# Side-chain changes in a nanobody directed at Cas2

The site on the CRISPR-associated endoribonuclease Cas2 from Thermodesulfobacteriota mixes acidic, basic, amide and aromatic side chains. A binder must therefore cover a largely polar surface while replacing the hydrogen bonds that it would otherwise make with water. Nothing was tested experimentally: all structures and effects on binding are model predictions.

Target sequence: MSELWVITYDISNDKARREVADCLKNYGQRVQYSIFECHISRTELTRLRSEIVSRIEKDDSVRYYFVCKWCEQKIGRQGRGKLTADPDFFRL

Starting nanobody (VHH): QVQLQESGGGLVQPGGSLRLSCAASGDVSSIIRVGWYRQSPGKQRELVATISDDGSTYHVYSVKGRFTISRENAKNAWYLQMNSLKPEDTGVYYCHALFPFFSPSWGQGTQVTVSS

Backbone model:
């Protein structure tokens, strides 16, 4: 079953950050500079987590937010062209 | 390894339809997800649609309702039905296969051109 995961990261090293972003592009869409929306199964998420953990260091941060299907309909957006995290409904 | 071959691209007028095909050979049973990506002139390759091995599908907002990804298990083939085509759909469309333990495979791409 494929479900929405919002994945955010804070990675200092430029090469590692680029590699994590490239990895995430195989699973979903970039919606902000360090935020991806990925519609993936639990199996695909497990693979993704394994790939990311191999590319980050202990001071790096990656967060995986599950968004249930009906909650997904409540994601609010502001701004033209660039998607902002939802300041009115959800916080990433 | 898995080899992917796309077909079905071409020139079409706005409002028209195309069906892209992706045929896979090799160790097809190891695929956990197939996706279609496209690269428009001057832009980076972007996701269009995915289908997981459990049959779950996802379509990006810009194509939802117009494009449909599907799978034909008997032929080891995946399809992208593209309806109501627009000039902004112009680009090279790539088939993409994801695996549990090795790098994704990409096809060579098929050109889709939407113009009057």
């Amino acid at each position: 079953m494929s479900e929405l995961w919002v994945i955010t990261y804070d990675i200092s090293n430029d090469k590692a950050r680029r590699e994590v972003a490239d990895c995430l592009k195989n699973y979903g869409q970039r919606v902000q500079y360090s935020i991806f929306e990925c519609h993936i199964s639990r199996t695909e998420l497990t693979r993704l987590r394994s790939e990311i953990v191999s590319r980050i260091e202990k001071d790096d941060s990656v967060r995986y937010y599950f968004v249930c299907k009906w909650c997904e309909q409540k994601i609010g957006r502001q701004g033209r062209g660039k998607l902002t995290a939802d300041p009115d409904f959800f916080r990433l | 390894q898995v080899q992917l071959q796309e077909s079905g691209g071409g020139l079409v007028q706005p409002g028209g339809s195309l069906r892209l095909s992706c045929a896979a050979s090799g160790d097809v049973s190891s695929i956990i997800r197939v996706g279609w990506y496209r690269q428009s002139p001057g832009k980076q390759r972007e996701l269009v649609a995915t289908i997981s091995d459990d049959g779950s599908t996802y379509h990006v907002y810009s194509v939802k309702g117009r494009f449909t990804i599907s799978r034909e298990n008997a032929k080891n083939a995946w399809y992208l039905q593209m309806n109501s085509l627009k000039p902004e759909d112009t680009g090279v469309y790539y088939c993409h296969a994801l695996f549990p333990f090795f790098s994704p495979s990409w096809g060579q791409g098929t050109q889709v051109t939407v113009s009057s």

Numbering is sequential along each chain and follows no antibody scheme. All changes were in the binder, each made on the running best, initially the starting design.

Variant 1. Leucine was put in place of Tyr58, a CDR2 residue resting against target His39. Predicted binding was greatly reduced, and the binder could not be placed reliably. A branched aliphatic side chain probably substituted poorly for a flat ring against the imidazole.

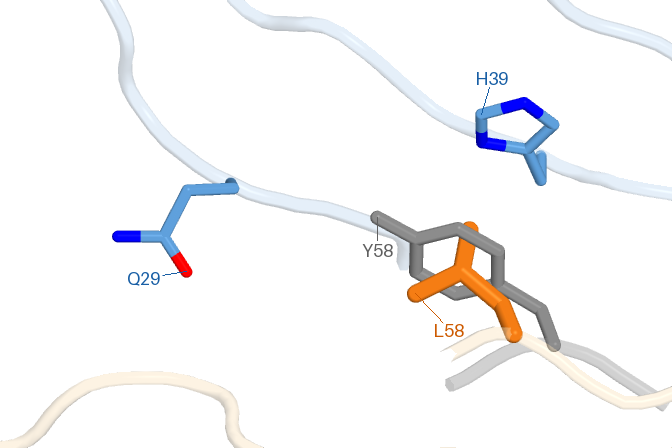
Leucine in place of Tyr58 is shown near target Gln29 and His39, with the old side chain gray, the new one orange and target residues blue. Throughout, dashed lines are the polar contacts of just the one model drawn; the discussion ignores those that don't recur across predictions.

Variant 2. This variant had valine in place of Ile32 and tyrosine in place of Arg33, both in CDR1, with aspartate in place of Tyr58. Ile32 had grazed target Glu44, and Tyr58 had covered His39. Arg33 had formed a salt bridge with Glu44, lain against Tyr27 and hydrogen-bonded to the Tyr27 and His39 backbones. The variant was far inferior by the score, with no dependable pose. Losing both the charge pair and the ring contact was a plausible cause.

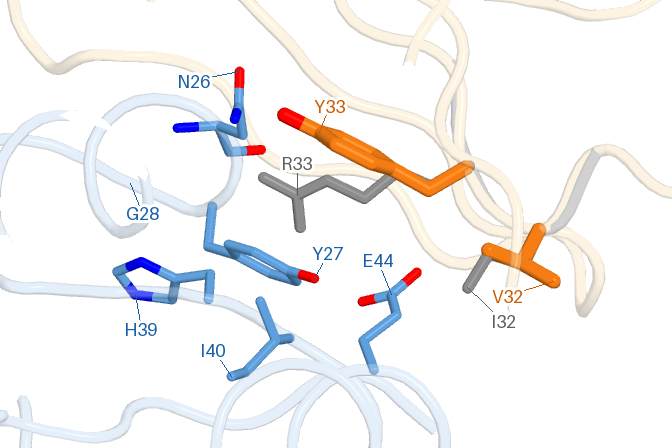
Tyr33 and Val32 are overlaid on the earlier pose near target Tyr27, His39 and Glu44.

Variant 3. Threonine in place of Arg33, the partner of target Glu44, Tyr27 and His39, was tested alone. Predicted binding fell sharply, and the pose became uncertain. Short and neutral, threonine presumably could neither pair with the carboxylate nor reach the backbone carbonyls.

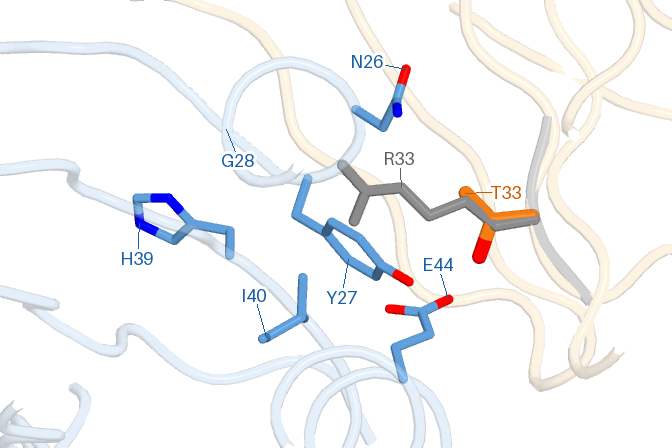
Thr33 is overlaid on the earlier pose near target Tyr27, His39 and Glu44.

Variant 4. CDR3 received asparagine in place of Phe101 and alanine in place of Phe102, both rings having only brushed target Arg47. Predicted binding was improved, and this became the running best. The pose shifted, leaving Asn101 lightly touching target Glu51 and Arg55, and Ala102 without a stable partner. Binder Asp53 gained a salt bridge with Arg47, Ile32 settled against that arginine, and Ser52 against Glu44. Framework Tyr37 lost its hydrogen bonds to the target backbone, and Arg33 its bond to His39. Shedding bulk may have allowed better seating, though neither change was isolated.

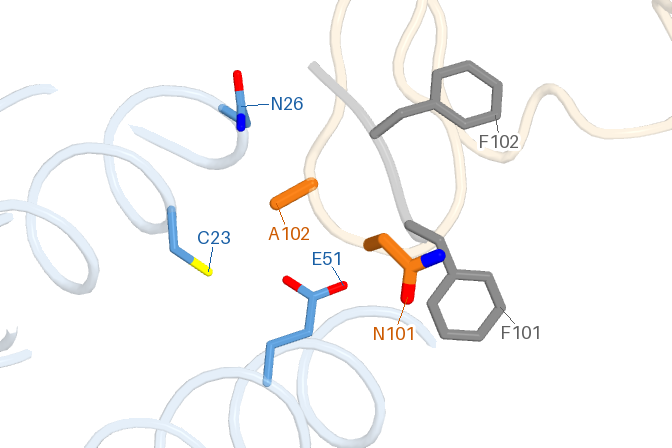
Asn101 and Ala102 are shown near target Cys23, Asn26 and Glu51, with the old binder overlaid on the new pose.

Variant 5. Phenylalanine in place of Ile32 was combined with glutamate in place of Arg33 and aspartate in place of Ser56. The old residues had contacted target Arg47, Tyr27 and Glu44, and Met1, respectively. The combination was expected to reduce affinity severely and gave no reliable complex. Charge reversal facing Glu44 was the likeliest cause.

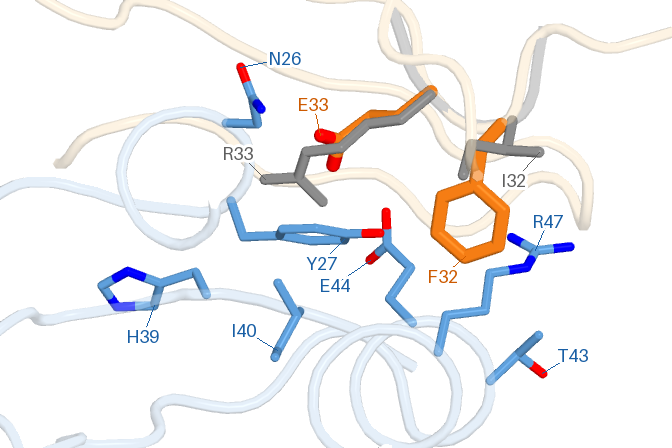
Glu33 and Phe32 are overlaid on the earlier pose near target Tyr27, Glu44 and Arg47.

Variant 6. CDR3 took tyrosine in place of Phe99, phenylalanine in place of Ala102 and lysine in place of Pro104. Only the proline had touched the target with any consistency, lightly at Asn26. Predicted binding was much reduced, and no trustworthy pose emerged. The sparse earlier contacts did not explain this; crowding or an altered loop shape was possible.

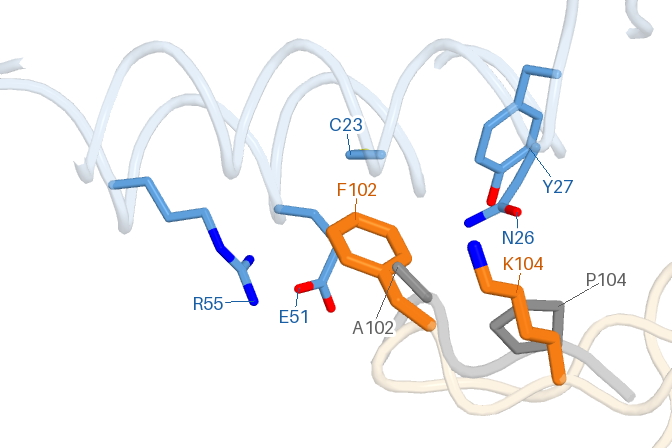
Phe102 and Lys104 are shown with target Cys23, Asn26 and Glu51.

Variant 7. Valine was placed at Ile32, which lay against target Arg47, and lysine in place of Pro104, which skimmed Asn26. The pair was inferior by the score. Yet Val32 kept the Arg47 contact, Lys104 hydrogen-bonded to Asn26, and Arg33 regained its bond to the His39 backbone. These contacts did not account for the decline.

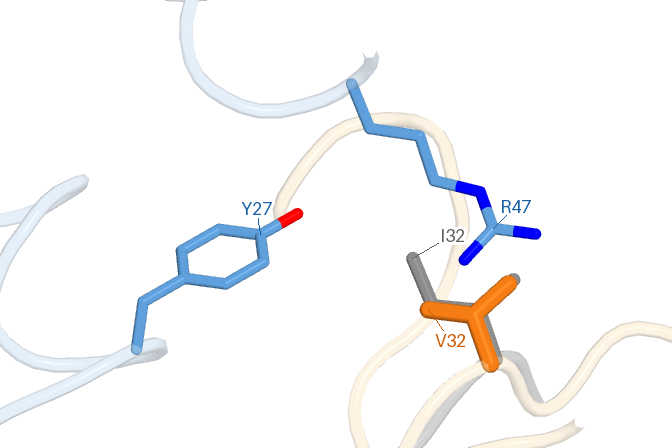
Valine in place of Ile32 is shown with target Tyr27 and Arg47.

Variant 8. Valine in place of Ile32 and lysine in place of Pro104 were joined by alanine in place of Leu98, a CDR3 residue pressed against target Asn26 and Tyr27. Predicted binding was improved, and all three changes were carried forward. Ala98 touched only Asn26, against which binder Lys104 and His96 now also packed, while Ala102 reached target Asp22. Arg33 exchanged its backbone bond to Tyr27 for one to His39, and Tyr58 lost a hydrogen bond to His39. Comparison with variant 7 credited the alanine, whose small size probably let the loop approach the helix more closely.

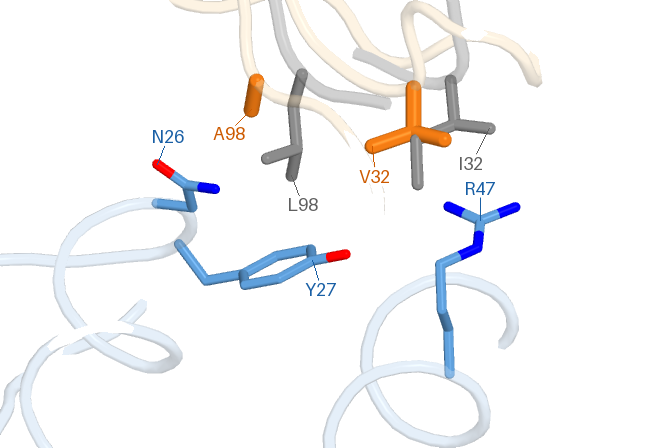
Val32 and Ala98 are shown with target Asn26, Tyr27 and Arg47.

Variant 9. Aspartate was put in place of Ser56, phenylalanine in place of Asn101 and tyrosine in place of Lys104. The old residues had touched target Met1, bonded to Glu51 through the binder backbone, and bonded to Asn26, respectively. The result was far inferior by the score. In a shifted pose, Asp56 bonded to the Met1 backbone and Tyr104 to Tyr27, but Phe101 merely grazed Arg47. Binder Ser52 lost its hydrogen bond to Glu44, suggesting that the new bonds came at the cost of the established seating.

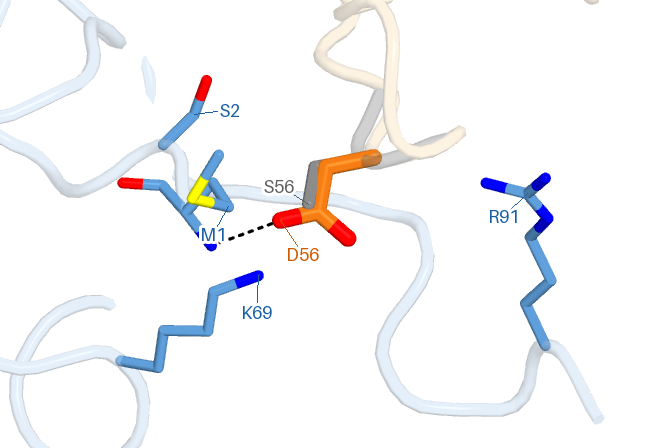
Asp56 is shown near target Met1 and Ser2, with the old binder overlaid on the new pose.

Variant 10. This variant carried isoleucine in place of Arg33, arginine in place of Thr50 and phenylalanine in place of Tyr58. All three had contacted target His39, Thr50 only faintly, and Arg33 had also held Tyr27 and Glu44. Predicted binding dropped steeply, leaving the placement unresolved. An arginine at 50 apparently did not compensate for removing the one at 33, although the changes were not separated.

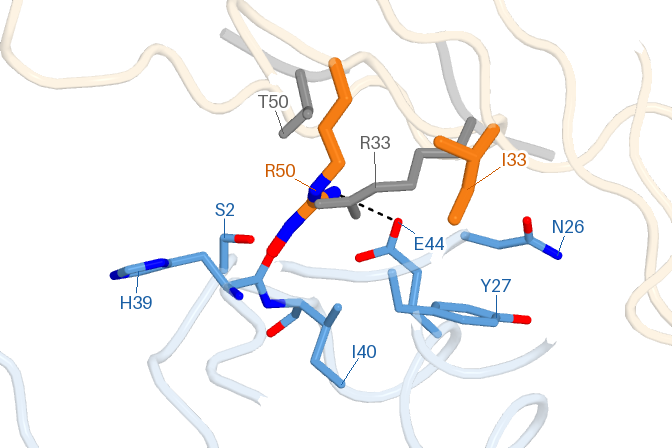
Ile33 and Arg50 are shown with target Tyr27, His39 and Glu44.

Variant 11. Asparagine was introduced in place of Ser52, which sat against target Glu44 and hydrogen-bonded to it. This was expected to reduce affinity greatly, and no credible pose was found. An amide can also donate a hydrogen bond, so the problem was probably its greater size or different geometry.

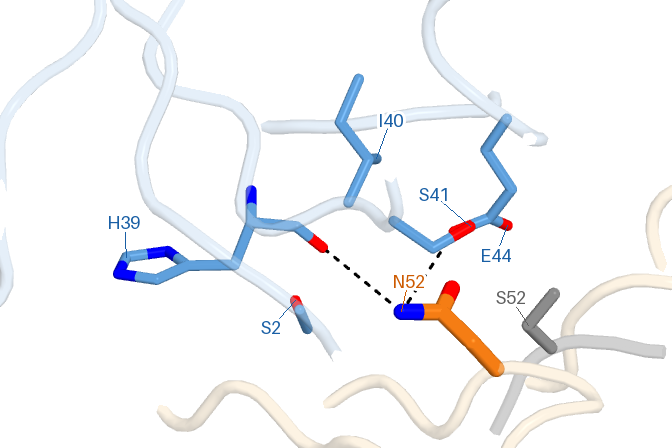
Asparagine in place of Ser52 is shown with target Ser41 and Glu44.

Variant 12. Leucine in place of Asp54 and isoleucine in place of Ser56 accompanied asparagine in place of Ala98. Asp54 had hydrogen-bonded to target Ser41, Ser56 had touched Met1, and Ala98 had abutted Asn26. Predicted binding was heavily reduced, with no settled pose. Both the loss of polar groups in CDR2 and crowding at 98 could have contributed.

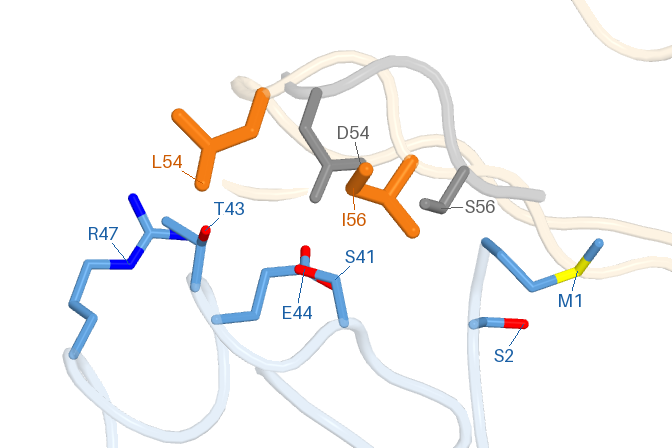
Ile56 and Leu54 are shown with target Met1, Ser2 and Ser41.

Variant 13. The sole change was phenylalanine in place of Asn101, whose backbone bonded to target Glu51. Predicted binding was essentially unchanged, and the running best kept asparagine. Phe101 preserved the bond and also lay against Glu51. A main-chain interaction plausibly tolerated either side chain, pointing to the other changes as the source of the loss in variant 9.

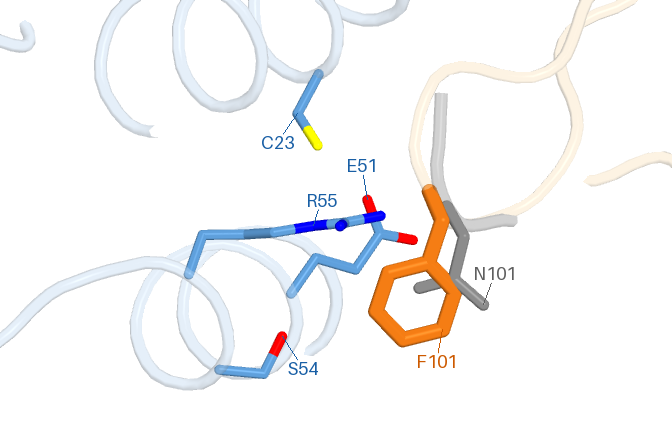
Phenylalanine in place of Asn101 is shown with target Glu51 and Arg55.

Variant 14. Histidine was tried in place of Lys104, which packed and hydrogen-bonded against target Asn26. The variant was superior by the score and became the running best. His104 only skimmed Asn26, while Asn101 gained packing against Glu51. The contacts offered little explanation, although the lysine's bond was evidently dispensable.

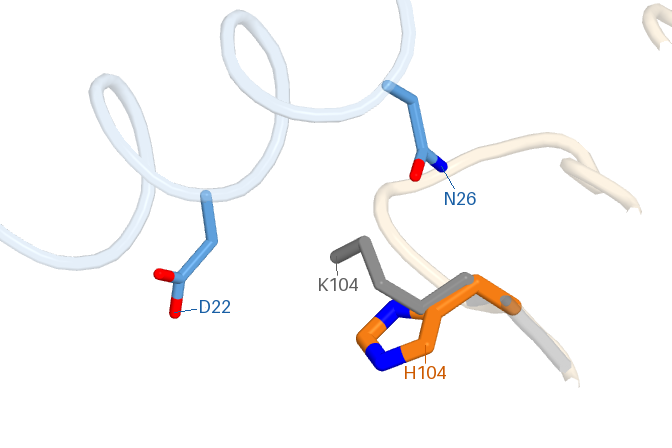
Histidine in place of Lys104 is shown with target Asp22 and Asn26.

Variant 15. Leucine was put in place of Pro100, which made only glancing contact with target Glu51. A large reduction in affinity was predicted. Leu100 packed against Arg47 and bonded to it through the backbone, but the pose moved: Val32 left Arg47, and Arg33 lost Tyr27 and His39. The proline may have held CDR3 in a shape compatible with those CDR1 contacts.

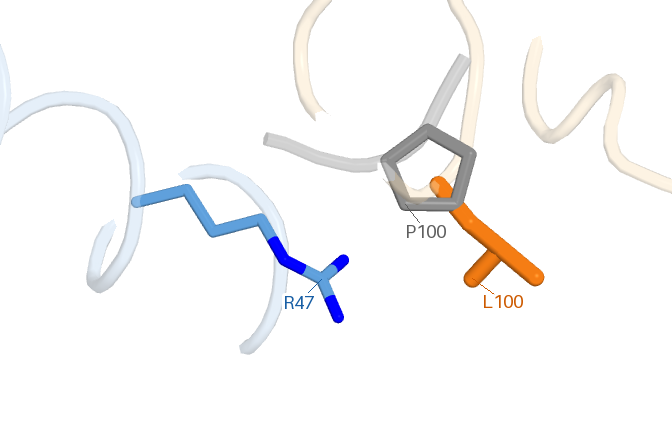
Leu100 is shown near target Arg47, with the old binder overlaid on the new pose.

Variant 16. Tyrosine in place of Asp53 was paired with valine in place of Ala98. Asp53 had formed the salt bridge with target Arg47, and Ala98 had rested on Asn26. The variant was far inferior by the score and could not be positioned with confidence. Either the missing charge or the added branching could have been responsible.

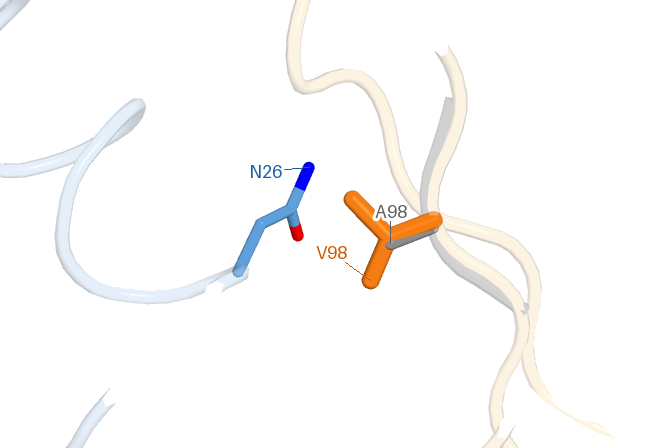
Val98 is overlaid on the earlier pose beside target Asn26.

Variant 17. Glutamate was tested in place of His96, at the base of CDR3 and in marginal contact with target Asn26. Predicted binding was greatly reduced, and the pose was indeterminate. So slight a contact did not explain the loss; a partly buried charge may have been costly.

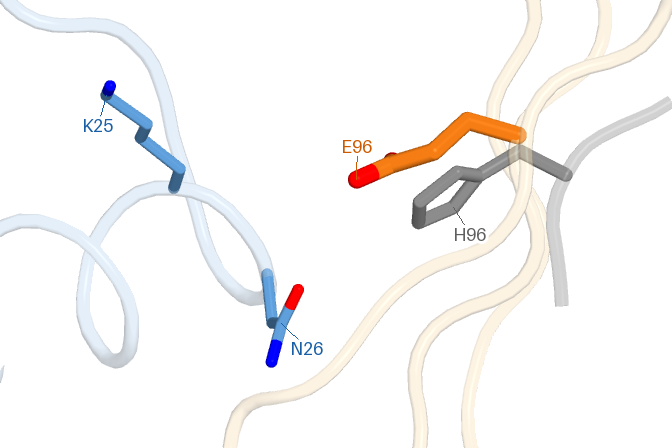
Glutamate in place of His96 is shown with target Lys25 and Asn26.

Variant 18. Phenylalanines in place of Asn101 and Ala102 were combined with lysine in place of His104. The old residues had contacted target Glu51, Asp22 and Cys23, and, faintly, Asn26, respectively. The set was expected to reduce affinity sharply. Phe101 kept the Glu51 contacts, Lys104 bonded to Asn26, and Phe102 extended its packing to Glu19. Only Phe102 distinguished this design from variant 13, so beyond the cost of giving up histidine, its bulk beside acidic residues was the probable liability.

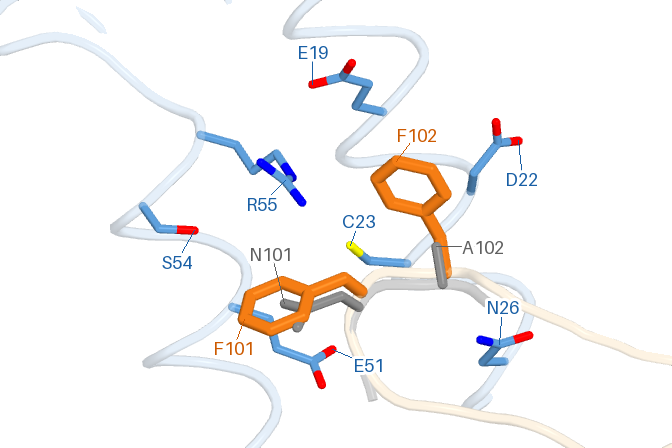
Phe102 and Phe101 are shown with target Glu19, Asp22, Cys23 and Glu51.

Variant 19. Lysine was put in place of Ala98, which nestled against target Asn26. Predicted binding was severely reduced, with no reliable placement. A long, charged side chain probably lacked room, consistent with the benefit of trimming leucine there.

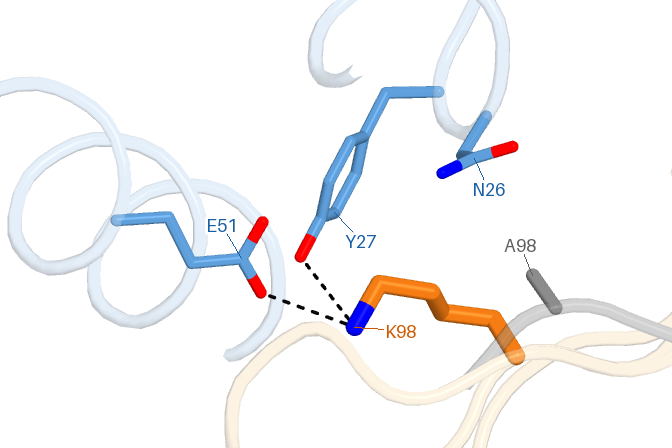
Lysine in place of Ala98 is shown with target Asn26, Tyr27 and Glu51.

Variant 14 was the best design overall, far superior to the start by the score and with a confidently predicted interface. It differed from the start at Val32, Ala98, Asn101, Ala102 and His104.

Final sequence: QVQLQESGGGLVQPGGSLRLSCAASGDVSSIVRVGWYRQSPGKQRELVATISDDGSTYHVYSVKGRFTISRENAKNAWYLQMNSLKPEDTGVYYCHAAFPNASHSWGQGTQVTVSS

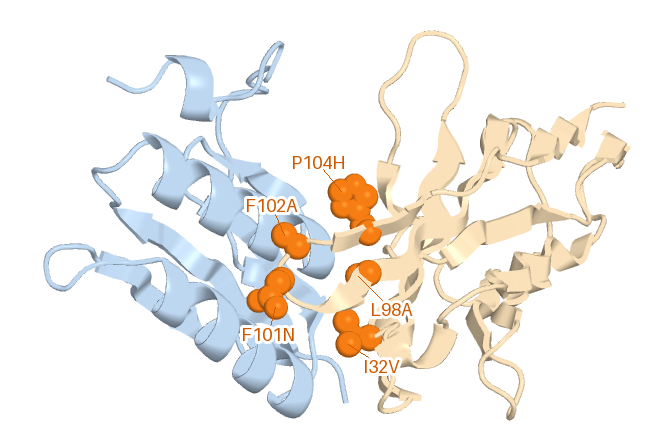
The final complex is shown with the target pale blue, the binder pale orange and side chains differing from the start as orange spheres.

For this target, the predictions favored a polar core of binder Arg33 and a small hydroxyl at Ser52, both engaging target Glu44, with an aromatic Tyr58 against His39. Binder Asp53 paired with Arg47, Val32 packed against it, and Asp54 and Ser56 bonded to Ser41 and Met1, although none of these was varied alone. In CDR3, the predictions favored alanine at 98 and 102, proline at 100, and histidine at 96 and 104. That loop bound largely through its backbone, from residues 99 and 103 to target Asn26 and from 101 to Glu51, with 101 accepting asparagine or phenylalanine. They disfavored removing the charge at 33, enlarging 52, 98 or 102, placing an acid at 96, and gaining local contacts that displaced Arg33 or Ser52 from their partners.